The target is a DUF3558 domain-containing protein from an unclassified Crossiella.

Target sequence: MNGLVAGMPPGRAQRGHHRRGLGRALLRAGVAAGMAAVLSGCGMTVWYSVPTTTSGTSASSTPPTVPAAPPRVDQPKQLRGLSPCGLLTEAQRGEFGISVPGTGSRVPANDTSWCHWSNFAKDQEVMANLEVKTWERGGGLPELYRRKSEFTSFVPATVDSYPAVRTEDDKTTCRLHVGVGDDQGFEVKLLGFKDLKPLYPQVCDQAEKIAAAMLRNIPTIR

Starting minibinder sequence: MKELRDFFVKTLFKFLKDQLKKVKKLSDEQQDELYALLNEYFDLKSELQAFLDPEYRRENPEEFREFLRRVREFIKRIRKFKKSI

Predicted complex (target, then binder):
Amino acid sequence: MNGLVAGMPPGRAQRGHHRRGLGRALLRAGVAAGMAAVLSGCGMTVWYSVPTTTSGTSASSTPPTVPAAPPRVDQPKQLRGLSPCGLLTEAQRGEFGISVPGTGSRVPANDTSWCHWSNFAKDQEVMANLEVKTWERGGGLPELYRRKSEFTSFVPATVDSYPAVRTEDDKTTCRLHVGVGDDQGFEVKLLGFKDLKPLYPQVCDQAEKIAAAMLRNIPTIR
Amino acid sequence: MKELRDFFVKTLFKFLKDQLKKVKKLSDEQQDELYALLNEYFDLKSELQAFLDPEYRRENPEEFREFLRRVREFIKRIRKFKKSI
Repeated sequence: MNGLVAGMPPGRAQRGHHRRGLGRALLRAGVAAGMAAVLSGCGMTVWYSVPTTTSGTSASSTPPTVPAAPPRVDQPKQLRGLSPCGLLTEAQRGEFGISVPGTGSRVPANDTSWCHWSNFAKDQEVMANLEVKTWERGGGLPELYRRKSEFTSFVPATVDSYPAVRTEDDKTTCRLHVGVGDDQGFEVKLLGFKDLKPLYPQVCDQAEKIAAAMLRNIPTIR
Repeated sequence: MKELRDFFVKTLFKFLKDQLKKVKKLSDEQQDELYALLNEYFDLKSELQAFLDPEYRRENPEEFREFLRRVREFIKRIRKFKKSI
């Protein structure tokens, strides 16, 4: 049984589809009318790709240089058999200020697994959500480069000699995809706040430090 | 399911983030609830990623029904929180 070989859950699946199955389950909840009333939304046409506001300051006036082909992975690593929640040790989470245990989720096909750490609480100086997704197939940089037009930002990076791409980089949120083999990779998404301010001065720099820590816990293929 | 994802991001998260910007105006109990709502939001959003796949929903109908029930309860919890502030 091979789940999805395409390598990513259809998180980007076709957007025009309003499945009535969802509507049936939520009809009694008053999804259309009740939700609008609950939020009394003053901002109607909000397009929020990330937790930040729509301040338009996301104007990407700095065009990145994107290579025509993805960089190779010289020392491939193996993600098969690893739990995404185990990619950071407890000590490493402590160093990053994210001491809560992770909560894992998965698609049964095992092509994509993920873990997230969410530590919003009054007694926390670091209030952040961290998510890691792993792809055992279809998650290498070749597939990501093939889909580069689907991203509003595509900035090459390097994490401990492993090729990577920043696909989201605003003041509070980073998405960083790291290739660990031709067909394997993982994505770190980091979001952080403190006292109405971005938690990190350079959020993708922090995500790269976290990704480097994760890389050290992934065995190299011999 | 795209409509639910859009609702999570464009409506639910926007509301939670707006309240986070005003967190110092909330009572201690309201702050605790806001943080709990943020944590639950991320749990549900993470699970939503799996259910965007129609084949996964078809192969896991009981899990999908339970997920939708949790979403409905979460929305009720947000409504209650909004009334309290």

Every structure and binding outcome described here is computed rather than measured.

Round 1 applies S46H/Q49N to the starting design, our first template, and the pair is predicted to strongly disfavor binding. Both positions lie on binder helix 2, where S46 hydrogen-bonds to target W114 and Q49 to target E131 and K133. The variant cannot be placed reliably, so its contacts are unknown. Histidine may crowd the serine's site, and the shorter asparagine may fall short of glutamine's partners. The template stays.

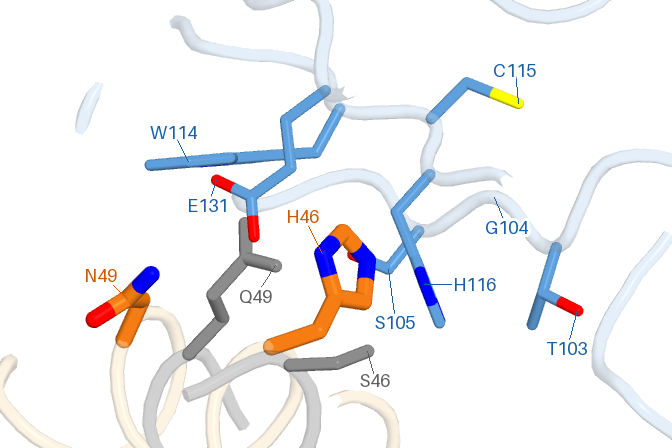
S46H/Q49N near target W114, H116 and E131, with old side chains in gray, new ones in orange and target residues in blue. The close-ups each come from a single predicted structure, whose polar contacts are dashed; some don't hold up in repeat predictions, and the text doesn't count them.

Round 2 tests N39Q/Q49R, and the predicted verdict is severely detrimental. In the template, N39 on helix 2 hydrogen-bonds to target S118 and the backbone of target F120. Again no trustworthy pose emerges. Lengthening the amide could spoil that geometry, while arginine at binder position 49 would bring positive charge toward target K133. Neither swap is kept.

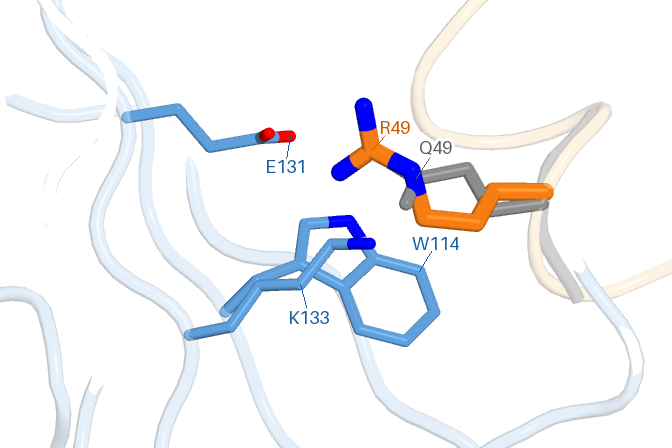
Q49R laid onto the template's pose, with target W114, E131 and K133.

In round 3, the predicted affinity of K17M/F42S is badly compromised. On binder helix 1, K17 has no steady partner, whereas methionine rests against target L191 and F193. On helix 2, F42 packs against target F120, N129 and L191; serine instead hydrogen-bonds to target S118 and N129, and the pose shifts. The new contacts apparently cannot repay the loss of an aromatic ring from a largely hydrophobic patch, and both swaps are dropped.

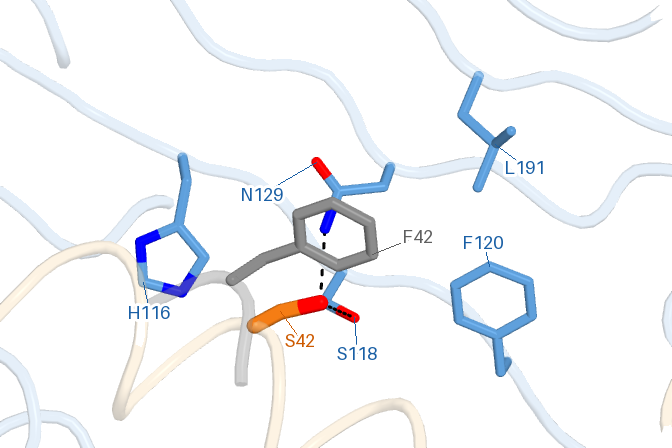
F42S among target S118, F120, N129 and L191.

For round 4's L38M/D53Y, the computed change in binding is an increase. Methionine on binder helix 2 lies against target F120, just as leucine does. In the loop after that helix, D53 has no lasting contact, but tyrosine reaches target V107 and N110. A broad ring extending the interface is a plausible cause, although the swaps come together and the binder adopts a different pose. L38M/D53Y becomes the template.

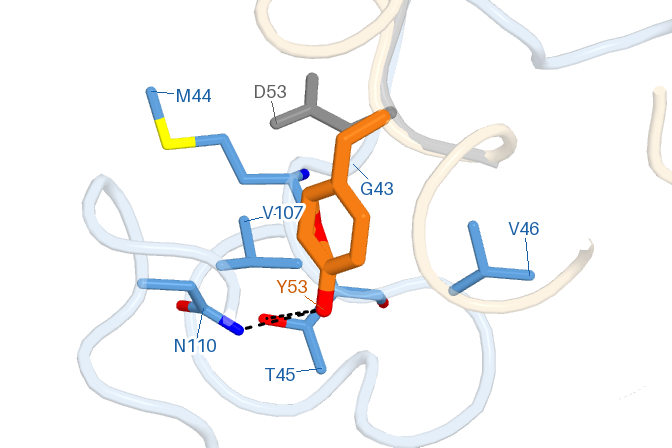
D53Y near target V107 and N110, with the old binder laid onto the new pose.

Round 5 flags S46Q/E63K as probably looser than the template in the prediction. Binder S46 hydrogen-bonds to target W114 and touches H116; glutamine bonds to the backbone of target T103 and H116 and leans on S105, W114 and H116. The pose shifts, adding contacts such as a salt bridge from binder K45 to target E131. However, binder Q49 loses its hydrogen bonds and A50 leaves target W114. Position 63 on helix 4 makes no steady contact either way, which suggests that the larger residue at 46 displaces useful neighbors. The template stands.

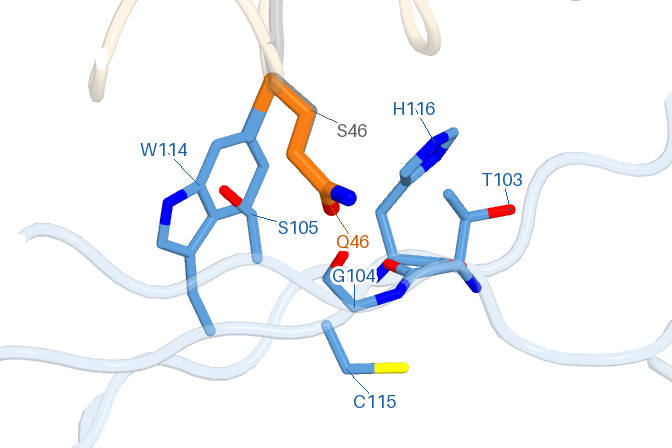
S46Q with target T103, W114 and H116, the old binder overlaid on the new pose.

Applied to the template in round 6, K17Y/A50W is expected to disfavor binding heavily. Binder K17 touches target F193 in this template, and tyrosine does likewise. A50 on helix 2 sits against target W114, while tryptophan spreads over target V107, T112, W114 and K133 in a different pose. Alanine may allow a close approach that a bulky ring prevents. The pair is discarded.

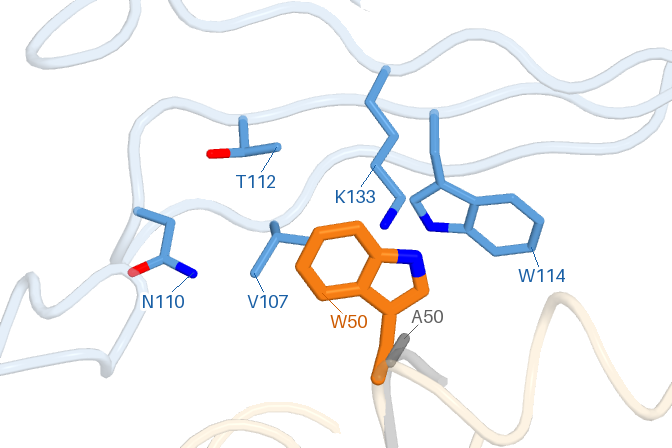
A50W with target V107, T112, W114 and K133, the old binder overlaid on the new pose.

Round 7 evaluates K22Y/E47F, and the computed verdict is detrimental. K22 on binder helix 1 grazes target L196, a contact that tyrosine gives up. On helix 2, phenylalanine reaches target T103 where glutamate has no steady partner. As the pose shifts, binder Q31 and D43 gain packing, but binder F13 and L20 part from target L191 and F193, and binder D28 loses its backbone hydrogen bond with target K122. Those losses may outweigh the gains, and neither swap is retained.

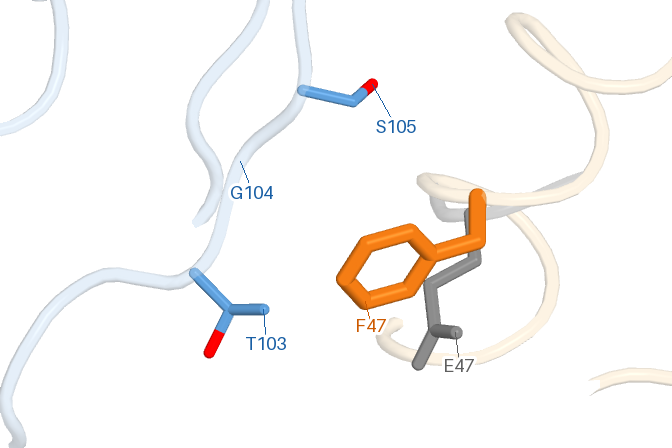
E47F beside target T103, G104 and S105, the old binder overlaid on the new pose.

Predicted affinity for M1L/S46R, in round 8, is severely compromised. Binder position 1 has no stable contact before or after. Arginine at 46 lies across target S105, W114 and H116 but lacks serine's hydrogen bond. Although the shifted binder picks up target L196, A109 and P108, its Q49 hydrogen bonds and A50 packing disappear, as in round 5. The repetition suggests that position 46 has little room to spare, and the template keeps both original residues.

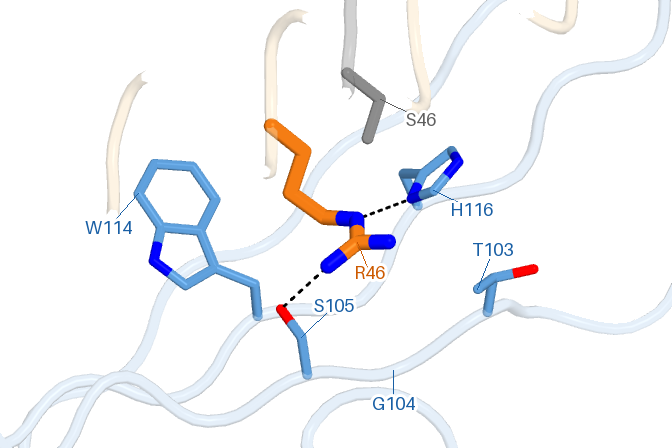
S46R with target S105, W114 and H116.

Round 9 brings E3F/E47R, and the predicted change in binding is essentially none. Position 3 on binder helix 1 finds no steady partner with either residue, and arginine at the previously unengaged position 47 only brushes target T103. In the shifted pose, binder D43 gains packing with target H116 while binder Y53 loses target N110. Even drastic chemical changes seem tolerable at the margins of the interface. The template is unchanged.

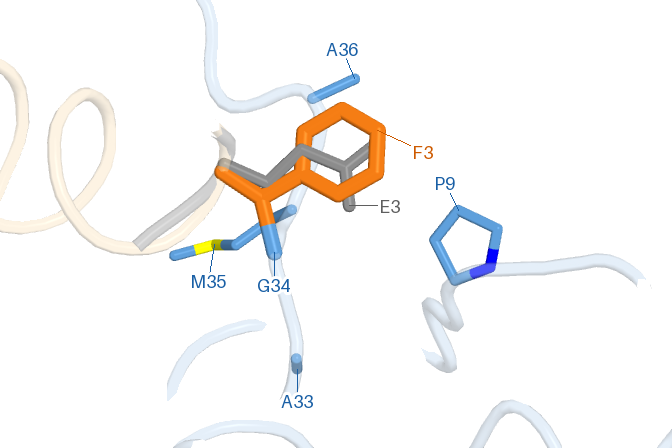
E3F with target P9, A33 and M35, the old binder overlaid on the new pose.

In round 10, the prediction flags F7W/D32Y as probably far looser than the template. Position 7 on binder helix 1 holds no steady contact in either design. D32 on helix 2 forms a salt bridge with target K122, whereas tyrosine merely packs against that lysine, and the binder sits differently. Losing the charge pair is the likelier explanation, though it is not tested alone. Both swaps are set aside.

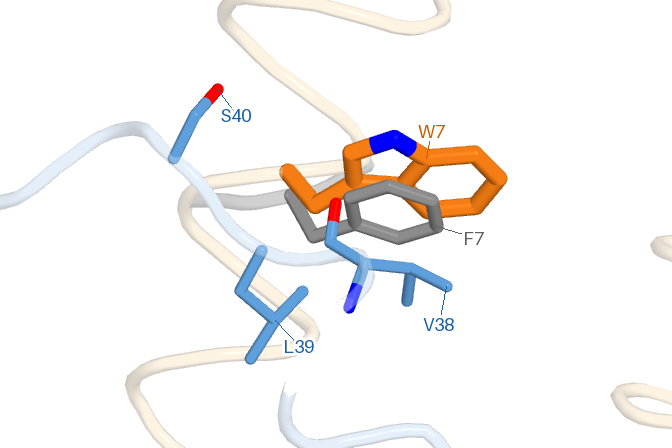
F7W with target V38, L39 and S40, the old binder overlaid on the new pose.

Applied to the template in round 11, D28Q/S46M is predicted to disfavor binding. D28 on binder helix 2 makes a backbone hydrogen bond with target K122, which glutamine scarcely reaches. Methionine at 46 contacts target W114, H116 and E131 without serine's hydrogen bond. The pose shifts, and binder K45 gains a salt bridge to target E131 as binder D32 loses its own to K122. Either disturbed site could account for the decline, and the template stays.

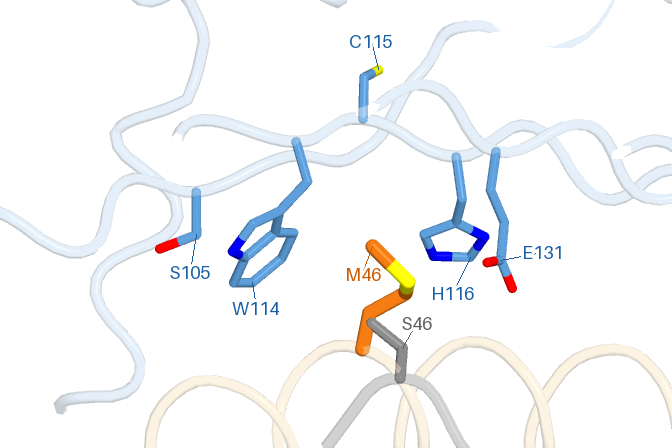
S46M among target W114, H116 and E131.

Round 12 tests D32H/F42L, with a strongly detrimental predicted verdict. The variant has no dependable pose, so we can reason only from the template. Histidine removes the negative charge that pairs with target K122, and leucine removes the flat ring lying against target S118, F120 and N129. Hydrophobicity alone may be insufficient at binder position 42, but the two effects cannot be separated. Neither swap goes forward.

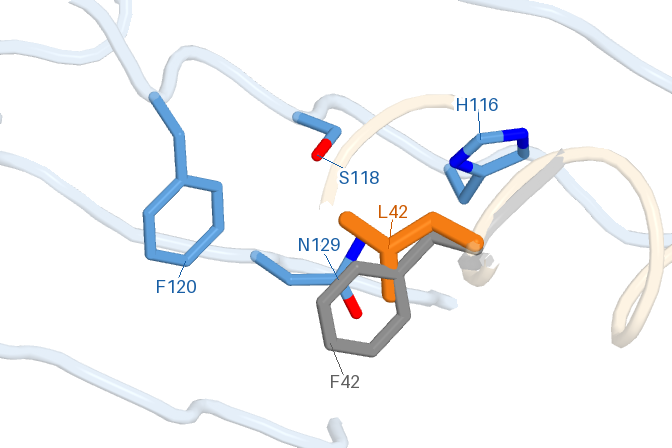
F42L laid onto the template's pose, with target S118, F120 and N129.

In round 13, the expected affinity of N39P/R70Y is compromised. Proline gives up binder N39's hydrogen bonds and only skims target S118 and F120; it also tends to distort a helix. On binder helix 4, tyrosine meets target R12 where R70 has no steady contact, and the overall pose differs. That addition seems too little to offset the damage to helix 2, and the pair is dropped.

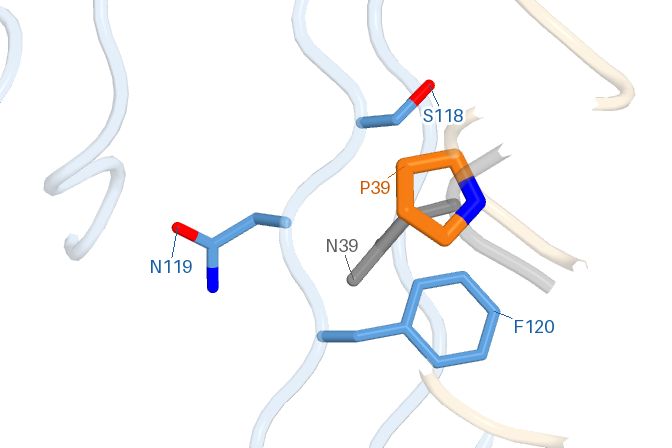
N39P beside target S118, N119 and F120.

For Y53W/R69Q in round 14, the computed change in binding is negligible. Tryptophan in the binder loop preserves tyrosine's contacts with target V107 and N110 and adds target C42 and A109 as the pose shifts. Position 69 on helix 4 remains unengaged. Either aromatic residue appears to serve at 53, with no evident reward for the extra surface, so the template keeps Y53 and R69.

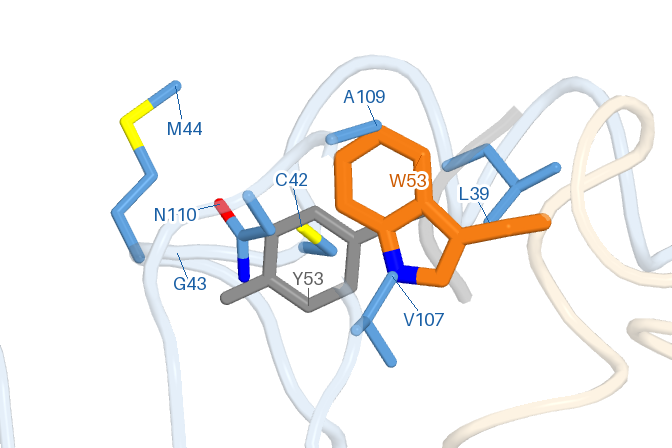
Y53W with target C42, V107, A109 and N110.

Round 15 flags A50Y/E73K as probably much looser than the template, by prediction. Where binder A50 touches only target W114, tyrosine also covers target S105 and V107 and hydrogen-bonds to the S105 backbone. The pose shifts, and binder K17 loses target F193. Position 73 on helix 4 has no steady partner in either form. Together with round 6, this suggests that bulk at 50 is costly however many contacts it adds. The template stands.

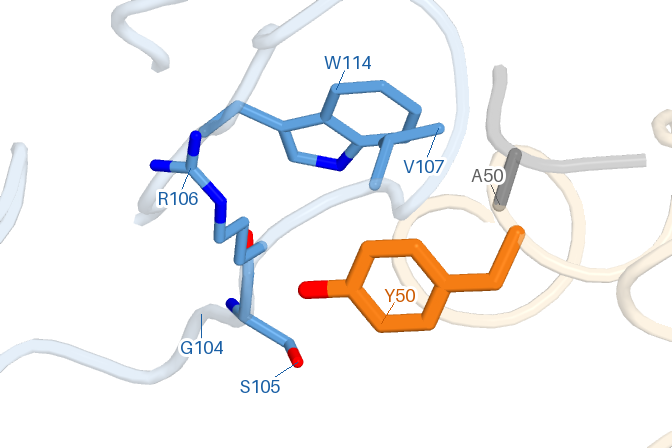
A50Y with target S105, V107 and W114.

Applied to the template in round 16, E40Y/L52G is predicted to favor binding. Both positions belong to binder helix 2, and neither contacts the target steadily before or after. The pose shifts, with binder Y53 exchanging target N110 for A109. Glycine might let the end of the helix settle differently, but the contacts do not explain the gain. Both swaps enter the template.

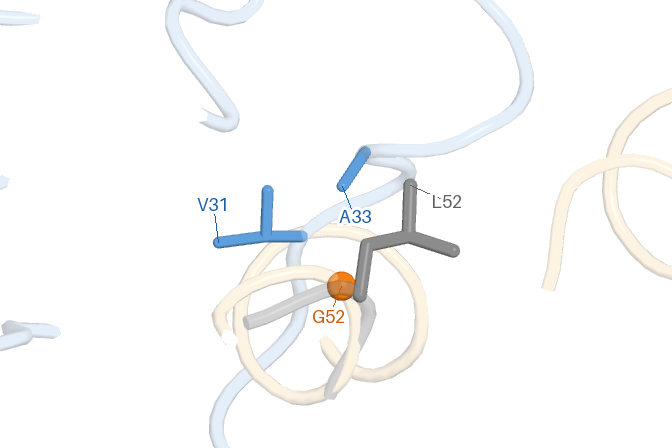
L52G with target V31 and A33, the old binder overlaid on the new pose.

Round 17 evaluates Q49K/Y53I, and the predicted verdict is detrimental. Binder Q49 hydrogen-bonds to both target E131 and K133. Lysine keeps the packing against target W114 and forms a salt bridge with E131, but no longer engages K133. An amide, able to donate and accept hydrogen bonds, may suit this oppositely charged pair better. Isoleucine at 53 touches target V107 and N110 in place of tyrosine's V107 and A109, while binder E55 takes up A109 in the shifted pose. The missing ring may also matter, and neither swap is kept.

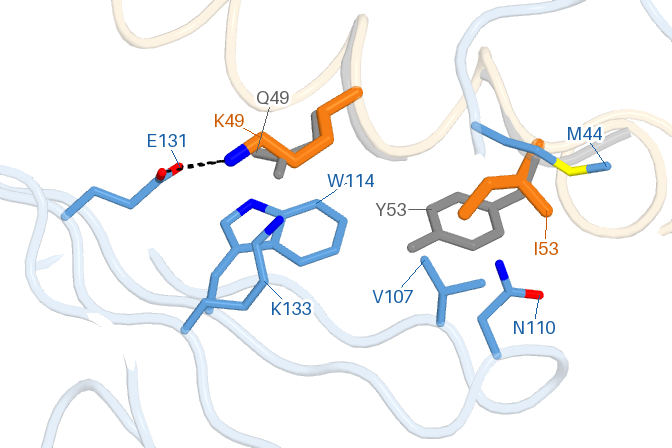
Q49K/Y53I with target V107, N110, W114, E131 and K133, the old binder overlaid on the new pose.

The best design overall is the round 16 template, which carries L38M/E40Y/L52G/D53Y. It is predicted to bind better than the start, and its interface is modelled with confidence.

Final sequence: MKELRDFFVKTLFKFLKDQLKKVKKLSDEQQDELYALMNYYFDLKSELQAFGYPEYRRENPEEFREFLRRVREFIKRIRKFKKSI

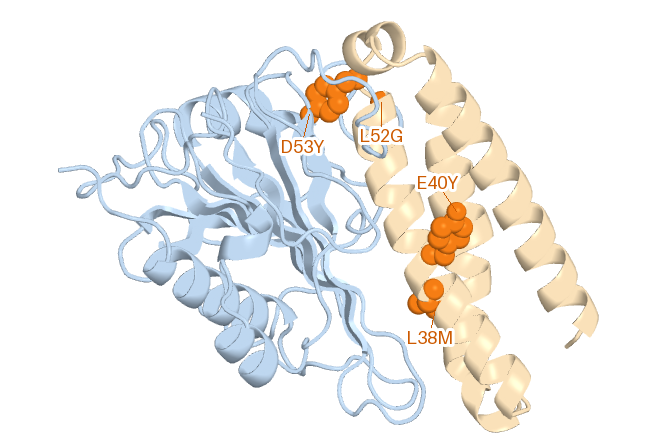
The whole final complex, with the target pale blue, the binder pale orange and side chains that differ from the start as orange spheres.

Against this target, the predictions favor a binder anchored by helix 2, although every swap comes paired and each positional preference is therefore an inference. Binder Y35, M38 and F42 gather around target F120, with an aromatic ring preferred at 42. From helix 1, F13, K17 and L20 cover target L191 and F193. Beyond helix 2, a tyrosine or tryptophan at 53 suits the surface around target V107. Binder Y40 and G52 are favored as a pair, for reasons that remain unclear.

The favored polar side chains are closely matched to their partners: an acid at 32 for target K122, asparagine at 39 for target S118 and the F120 backbone, and glutamine at 49 for target E131 and K133. Facing target W114, the predictions prefer small residues, serine at 46 and alanine at 50. They argue against enlarging either one, removing the ring at 42, placing proline at 39 or putting a positive charge at 49, even where the replacement makes new contacts of its own.